Student: This site on the PH domain of human SH2B adapter protein 3 mixes exposed hydrophobic side chains with acids and bases. How does an antibody Fv cover the greasy parts while accommodating both charges?

The target: EALKEAVLRYSLADEASMDSGARWQRGRLALRRAPGPDGPDRVLELFDPPKSSRPKLQAACSSIQEVRWCTRLEMPDNLYTFVLKVKDRTDIIFEVGDEQQLNSWMAELSECTG

The starting Fv: VH: QVQLVQSGAEVKKPGASVKVSCKASGYTFTSFLINWMRQAPGQGLEWMGWIDPNSGGTTYADKFQGRVTFTLDTSISTAYMELSRLRSDDTAVYYCARNKRIGVYIDYWGQGTLVTVSS VL: DVVMTQSPLSLPVTLGQPASISCRSSQSRDPNGNPPMIHWYLQKPGQSPQLLIYLVSNRYSGVPDRFSGSGSGTDFTLKISRVEAEDVGVYYCMQVGYDSLTFGQGTKLEIK

Predicted starting complex, target first:
């Protein structure tokens, strides 16, 4: 049912977690299809722990304001990270294992932002 | 309440080195990166690089690579910038400043330290 | 290398009138395709710079709502709807690049 999913590390980007020792947690990030108010839509879900049946966070594609690679200056010690900005939520930083995984997520998620 | 207090003005001769200190207070020192900037008299701002107080990791702007060194004493919440082989065109006010990590915007600046390089 | 070009470099304004400062980036995208992250700072006479606008359009805490930021692509603008005496100083845009920070040349705002 999921269009894309992976177990990865994530961190919430509030001030308490923004130091160089960002609090990394393991989660499962999944993108799936769902009916939307204007026809088919996509929903991004974060599960923690990864095997949980209920998402910790859930965001419709239309609520994603920005998704992008973190810059080297933002994450100098973590090579393959991206930041997700969701309307009315704290920003979320994700870390994946390599450049191909990061590019794959960027490609899927970039279609969600207008 | 957040403050970055820098060391006092310095007068140096060409070829010497200078070390500027930046003492932080009012926040958790290791939670924010420290940037260094300079501003020559009548000129604009120039970024020199940054240091991560938690890891000690540094990034130097290309122009200053090989001449500048950033260090820390975390026990007294203090960052240092040392610039070597000074030239007259290094005369400037030097600033430390902290930034938020995501978006890299600088929210607090030190008061500046004038370094004058003259023969 | 990214170059940030500000205009005008000198901006005399009559008190109470609007002001507009432009900043142009030499690049619309970094090597990873990210758009420019742009911040605006004010350096009042004899003071350190202070943050006004971050991430193009967000006012920093305590900044009056007469200041606004906008822009996209390579072109960014800071506007002051009604200039006050306390607004005198040099305004800088700053771009966050992939591995460096770059300031514009500065715009000196004066009351004429």
């Amino acid at each position: 049912e999921a269009l894309k999913e992976a177990v990865l590390r994530y961190s919430l980007a509030d001030e308490a977690s923004m130091d160089s020792g960002a609090r990394w947690q393991r989660g499962r990030l999944a993108l799936r299809r769902a009916p939307g108010p204007d026809g088919p839509d996509r929903v991004l879900e974060l599960f923690d722990p990864p095997k949980s049946s209920r998402p910790k966070l859930q965001a419709a594609c239309s609520s994603i304001q920005e998704v992008r690679w973190c810059t080297r200056l933002e994450m100098p010690d973590n090579l393959y990270t991206f930041v997700l900005k969701v309307k009315d939520r704290t920003d979320i930083i994700f870390e994946v294992g390599d450049e191909q995984q990061l590019n794959s997520w960027m490609a899927e998620l970039s279609e969600c932002t207008g | 309440q957040v403050q970055l207090v820098q060391s006092g003005a310095e007068v140096k001769k060409p070829g010497a080195s200078v070390k500027v200190s930046c003492k932080a207070s009012g926040y958790t020192f290791t939670s924010f990166l420290i940037n260094w900037m300079r501003q020559a008299p009548g000129q604009g701002l120039e970024w020199m690089g940054w240091i991560d107080p938690n890891s000690g990791g540094t990034t130097y702007a290309d122009k200053f690579q090989g001449r500048v060194t950033f260090t820390l004493d975390t026990s007294i919440s203090t960052a240092y910038m040392e610039l070597s082989r000074l030239r007259s065109d290094d005369t400037a006010v030097y600033y430390c400043a902290r930034n938020k990590r995501i978006g890299v915007y600088i929210d607090y600046w030190g008061q500046g330290t004038l370094v004058t390089v003259s023969s | 290398d990214v170059v940030m070009t500000q205009s005008p470099l000198s901006l005399p304004v009559t008190l109470g009138q609007p002001a507009s400062i432009s900043c142009r980036s030499s690049q619309s995208r970094d090597p990873n395709g990210n758009p420019p992250m742009i911040h605006w700072y004010l350096q009042k006479p004899g003071q350190s710079p202070q943050l006004l606008i971050y991430l193009v359009s967000n006012r920093y805490s305590g900044v009056p709502d007469r200041f606004s930021g906008s822009g996209s692509g390579t072109d960014f603008t800071l506007k002051i709807s009604r200039v006050e005496a306390e607004d005198v100083g040099v305004y800088y845009c700053m771009q966050v690049g992939y591995d460096s920070l770059t300031f514009g040349q500065g715009t000196k705002l004066e009351i004429k």

Tutor: Every structure and outcome here is a computed prediction, untested by experiment. Numbering is sequential along each chain rather than by an antibody scheme. Binder residues carry VH or VL; the rest are the target's.

Student: What's the predicted effect of VH Gly103Val on binding?

Tutor: Negative. This CDR-H3 glycine hydrogen-bonds to Glu74 through its backbone, and with valine the model finds no reliable pose. A branched side chain may fit poorly, but that is inference.

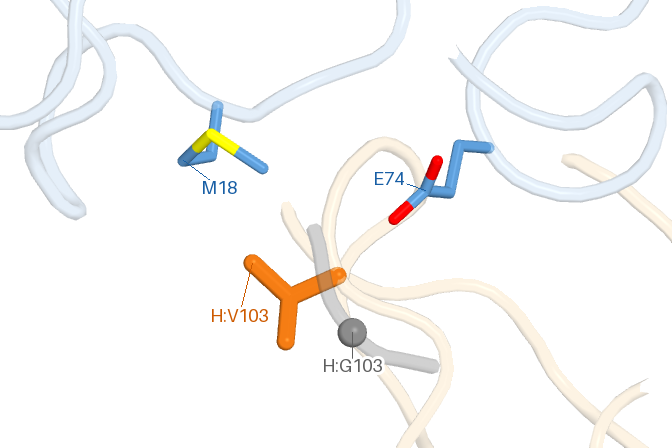
VH Gly103Val, overlaid on the earlier pose near Met18 and Glu74, with the old residue gray, the new orange and target residues blue. Here and below, any dashes link polar atoms that lie close in one sampled model; the text follows the consensus of the predictions, so the two can differ.

Student: Would you expect VH Val104Gln to loosen the hold?

Tutor: Yes, it is predicted to loosen. The valine rests against Glu74, while the glutamine variant cannot be placed with confidence. Perhaps this CDR-H3 position needs something compact and nonpolar.

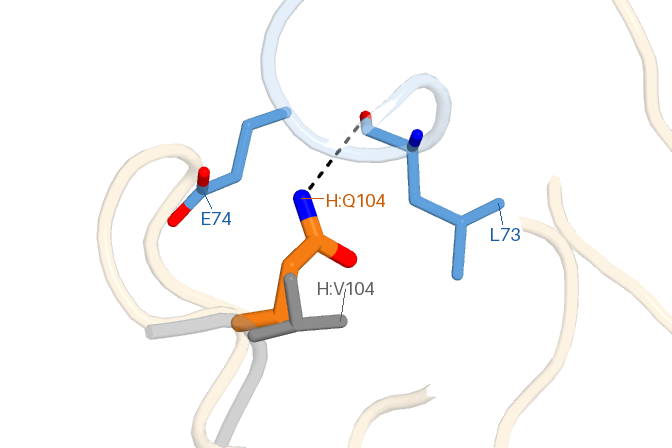
VH Val104Gln beside Leu73 and Glu74.

Student: In what direction, if any, would VH Ser31Arg/Asp52Leu with VL Asn34Tyr move binding?

Tutor: Downward, in the model. In CDR-L1, VL Asn34 lies against Arg68 and hydrogen-bonds to the Trp69 backbone; tyrosine loses that bond and only grazes Arg68. VH Arg31 stays peripheral, like the serine. VH Leu52 removes an acid near Asp77 but makes little contact, and VH Asn54 leaves Ser20. The blame cannot be divided.

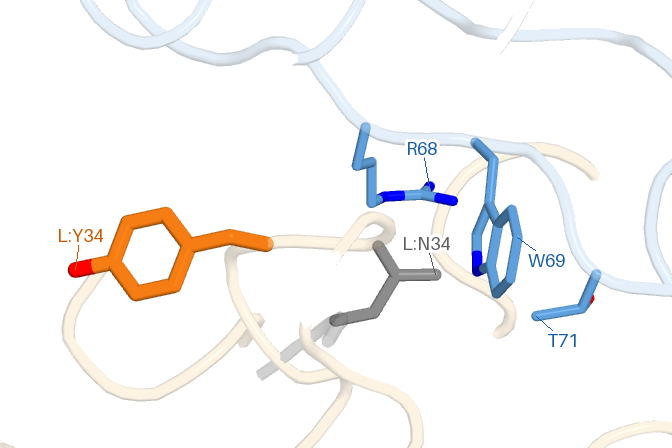
VL Asn34Tyr with Arg68, Trp69 and Thr71.

Student: What's the effect of VH Asp52Gln?

Tutor: Neutral, as predicted, so the starting design remains the current lead. Glutamine removes the like-charge pairing with Asp77 and meets Pro76, while VH Asn54 reaches Asp19. Apparently, neutralizing this CDR-H2 position is not enough.

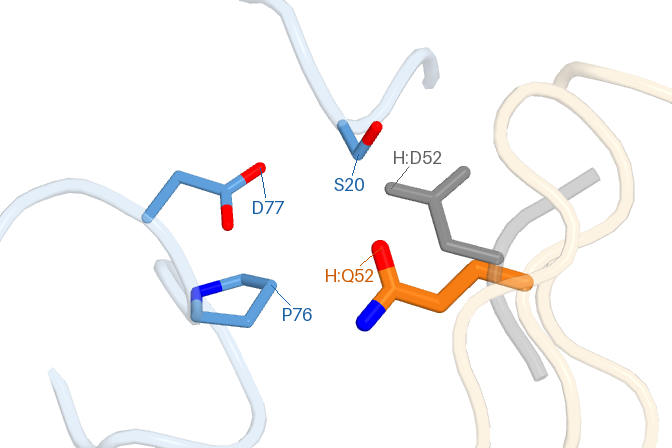
VH Asp52Gln near Ser20, Pro76 and Asp77.

Student: Would VH Leu33Ile/Asp52Ser weaken the hold?

Tutor: No, the predicted hold tightens, and this becomes the current lead. In CDR-H1, VH Leu33 only brushes Leu73, whereas isoleucine settles on Pro76, as does VH Ser52. VH Trp50 gains Arg72, and VH Asn54 hydrogen-bonds to Asp77. A small neutral residue and a differently branched neighbor may seat this target loop better, though neither change is isolated.

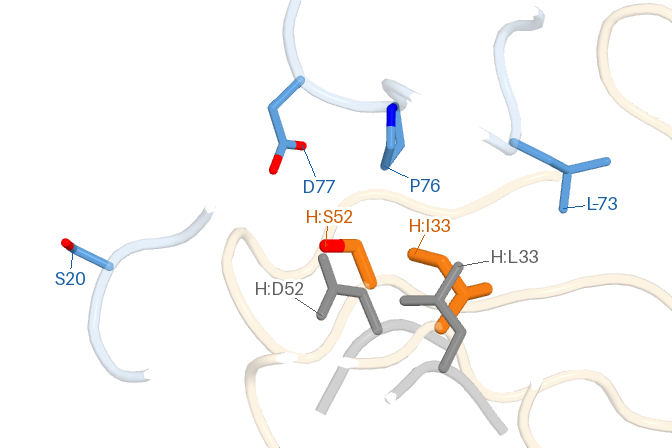
VH Leu33Ile/Asp52Ser with Leu73, Pro76 and Asp77.

Student: Which way would VH Asn54Ser with VL Asn32Gly/Met37Leu move binding?

Tutor: Downward, by prediction. VH position 54 loses its hydrogen bond to Asp77, and VL position 32 its contact with Trp69, probably because the shorter residues cannot reach. VL Leu37 sits more firmly on Arg68 without making up the difference.

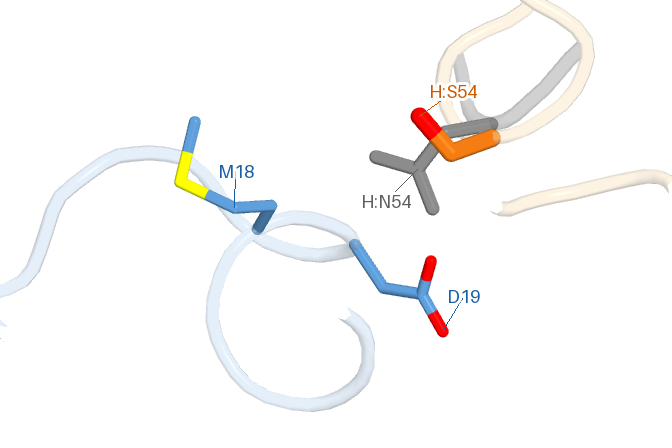
VH Asn54Ser near Met18 and Asp19, with the old binder overlaid on the new pose.

Student: What does VH Trp50Glu do for predicted binding?

Tutor: Positive, making it the current lead. The CDR-H2 tryptophan spans Arg72, Leu73 and Pro76; glutamate keeps only Leu73. VH Trp47 and VH Thr59 now close on Leu73, while VH Ser52 leaves Pro76. Removing the bulky ring may let neighbors surround that leucine.

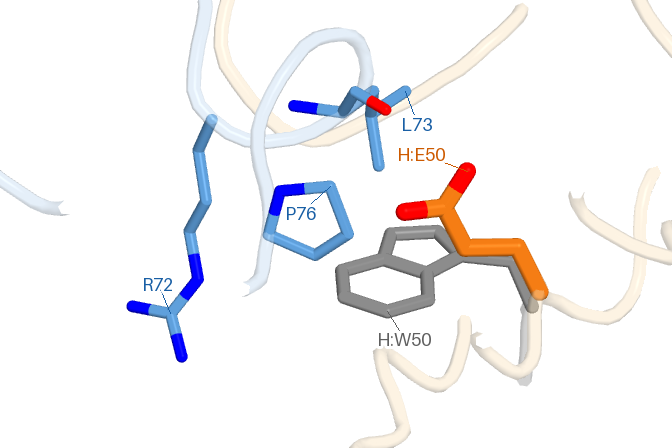
VH Trp50Glu with Arg72, Leu73 and Pro76.

Student: Would you expect VH Lys100Arg with VL Asn34Gln to loosen the hold?

Tutor: No, the modelled hold is about the same. In CDR-H3, arginine exchanges the lysine's Met18 contact for a hydrogen bond to the Ser17 backbone. The glutamine keeps Arg68 and leans on Trp69 instead of bonding to it. These look like even trades.

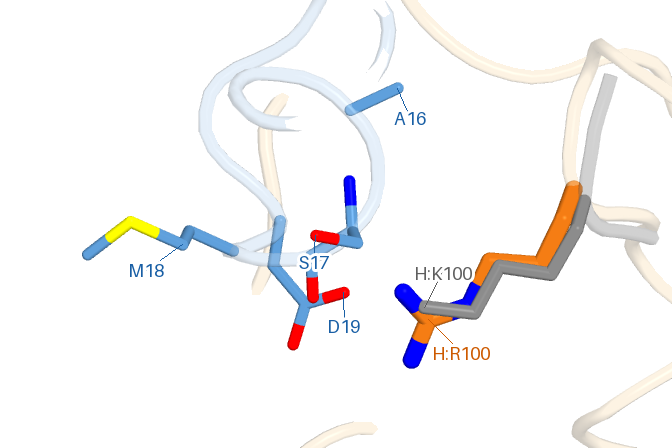
VH Lys100Arg near Ser17 and Met18.

Student: Where does VL Asn34Gln alone move binding?

Tutor: Predicted binding stays put. Here glutamine retains both Arg68 and the Trp69 backbone bond and adds packing against Trp69, while VH Arg101 slips off Glu74. Either amide seems acceptable, and the current lead keeps asparagine.

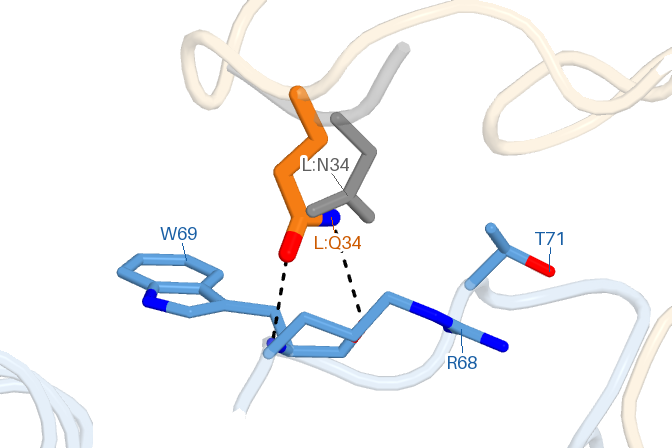
VL Asn34Gln beside Arg68, Trp69 and Thr71.

Student: What's the effect of VH Glu50Val/Lys100Asn?

Tutor: Negative, in the prediction. Valine scarcely reaches Leu73, and asparagine gives up Met18 for a glancing touch on Ser17. VH Thr59 also loses Leu73, and VH Arg101 loses Glu74 and Met75. Both replacements may be too short.

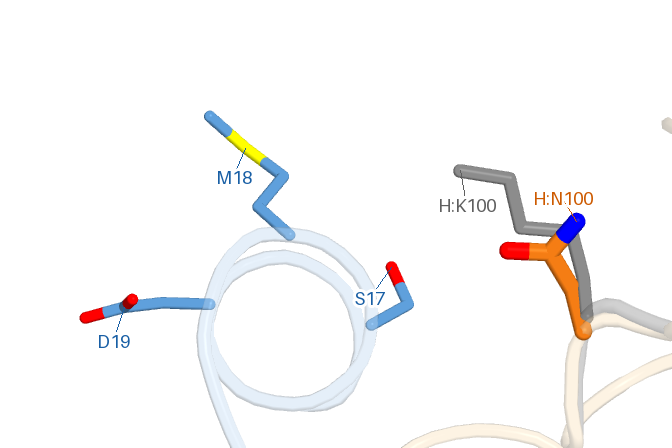
VH Lys100Asn near Ser17, Met18 and Asp19.

Student: Would VL Met37Leu alone loosen the grip?

Tutor: No, the expected grip is essentially unchanged, and methionine stays. Both side chains lie against Arg68, suggesting that either supplies enough nonpolar surface.

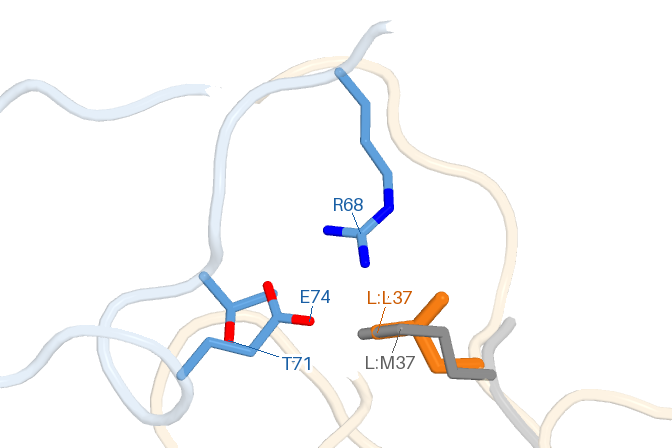
VL Met37Leu with Arg68, Thr71 and Glu74.

Student: In what direction would VH Glu50Trp/Arg101Val with VL Met37Leu take binding?

Tutor: Downward, as computed. VH Arg101 stretches along Glu74 and Met75, whereas valine contacts Met18 instead. Tryptophan regains Pro76, but VH Trp47 and VH Thr59 lose Leu73. The leucine keeps Arg68 and is neutral alone, so suspicion falls on the VH changes.

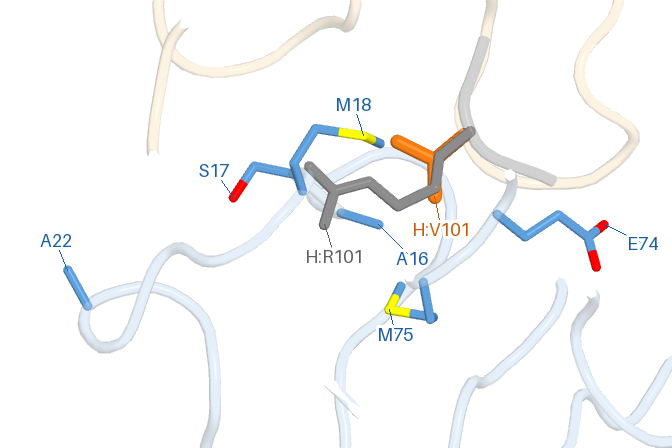
VH Arg101Val near Met18, Glu74 and Met75.

Student: And the effect of VH Glu50Trp with VL Asn34Gln/Met37Leu?

Tutor: Strongly negative, the model predicts. Tryptophan again covers Arg72, Leu73 and Pro76, but VH Thr59 loses Leu73. Both VL residues keep Arg68, although the Trp69 backbone bond disappears. Each VL change is neutral alone, and the contacts don't fully explain so large a drop.

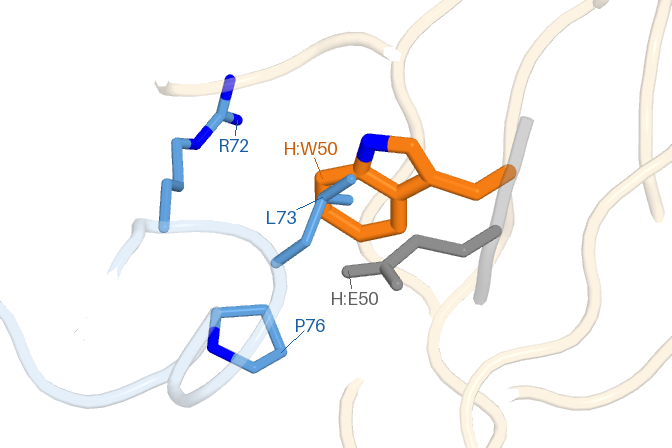
VH Glu50Trp beside Arg72, Leu73 and Pro76.

Student: Would you expect VH Glu50Trp/Gly103Asp with VL Gly97Ala to loosen the hold?

Tutor: No, it is predicted to tighten, and this becomes the current lead. VH Asp103 keeps the backbone bond to Glu74 and adds salt bridges to Arg68 and Lys85, despite nearby Glu66, Glu74 and Asp91. Tryptophan regains Arg72 and Pro76, while VL Ala97 in CDR-L3, like the glycine, only skims Thr71 and Leu73.

Around them, VH Ile33 gains Leu73, VH Ser52 regains Pro76, and VH Thr59 hydrogen-bonds to Arg72. Leu73 loses VH Trp47, VH Thr59 and a backbone bond with VL Tyr98. The salt bridges plausibly drive the gain, but no variant isolates them.

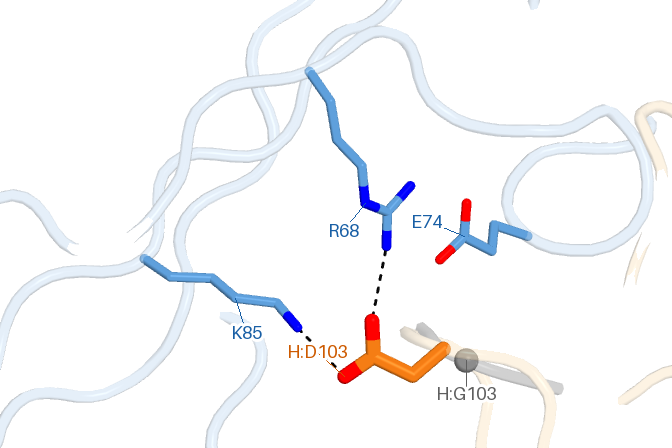
VH Gly103Asp with Arg68, Glu74 and Lys85.

Student: Which way would VH Asp103Gly with VL Val96Leu/Ser100Glu move binding?

Tutor: Sharply downward in the prediction, with no trustworthy pose. Glycine cannot form those salt bridges, yet earlier leads dock with it. The CDR-L3 changes may therefore contribute, although VL Val96 only grazes Thr71, and VL Ser100 only Leu73.

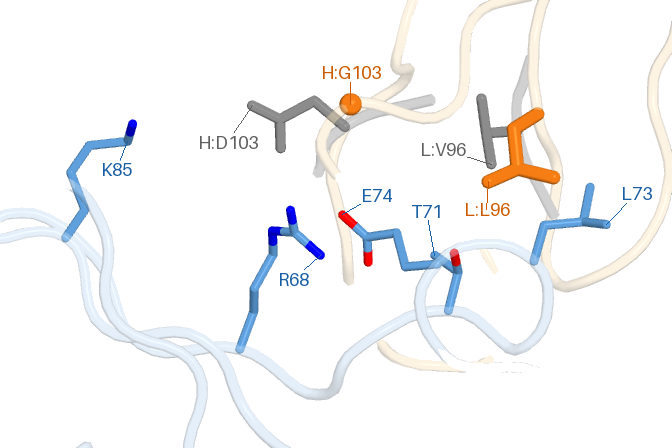
VH Asp103Gly and VL Val96Leu with Arg68, Thr71, Glu74 and Lys85.

Student: Which design comes out best overall?

Tutor: The one carrying VH Leu33Ile/Asp52Ser/Gly103Asp and VL Gly97Ala, with VH Trp50 restored. Its predicted binding is far better than the starting design's, and its interface is confidently modelled.

Its sequence: VH: QVQLVQSGAEVKKPGASVKVSCKASGYTFTSFIINWMRQAPGQGLEWMGWISPNSGGTTYADKFQGRVTFTLDTSISTAYMELSRLRSDDTAVYYCARNKRIDVYIDYWGQGTLVTVSS VL: DVVMTQSPLSLPVTLGQPASISCRSSQSRDPNGNPPMIHWYLQKPGQSPQLLIYLVSNRYSGVPDRFSGSGSGTDFTLKISRVEAEDVGVYYCMQVAYDSLTFGQGTKLEIK

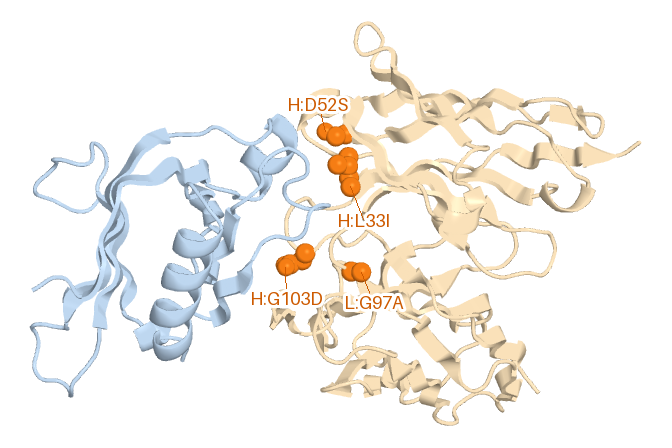
The final complex, with the target pale blue, the binder pale orange and side chains that differ from the start as orange spheres.

Student: So what does this target want from a binder?

Tutor: The predictions favor a CDR-H3 that matches charges locally: an acid at VH 103 for Arg68 and Lys85, with VH Lys100 and VH Arg98 answering Glu15 and Asp19. Alongside them, long VH Arg101 and nonpolar VH Ile102 and VH Val104 surround Glu74.

They also favor hydrophobic cover for Leu73 and Pro76 from VH Ile33 and VH Trp50, though the latter depends on context, since glutamate wins there in an earlier lead. Small neutral hydrogen-bonding residues at VH 52, 54 and 55 suit Asp77. Arg68 and Trp69 are served by amides at VL 32 and 34 and methionine or leucine at VL 37, while VL Tyr98 pairs backbones with Arg72.

They argue against valine at VH 103 and glutamine at VH 104. Less certainly, because those changes come in groups, they disfavor tyrosine at VL 34 and shorter side chains at VH 54, 100 and 101 or VL 32.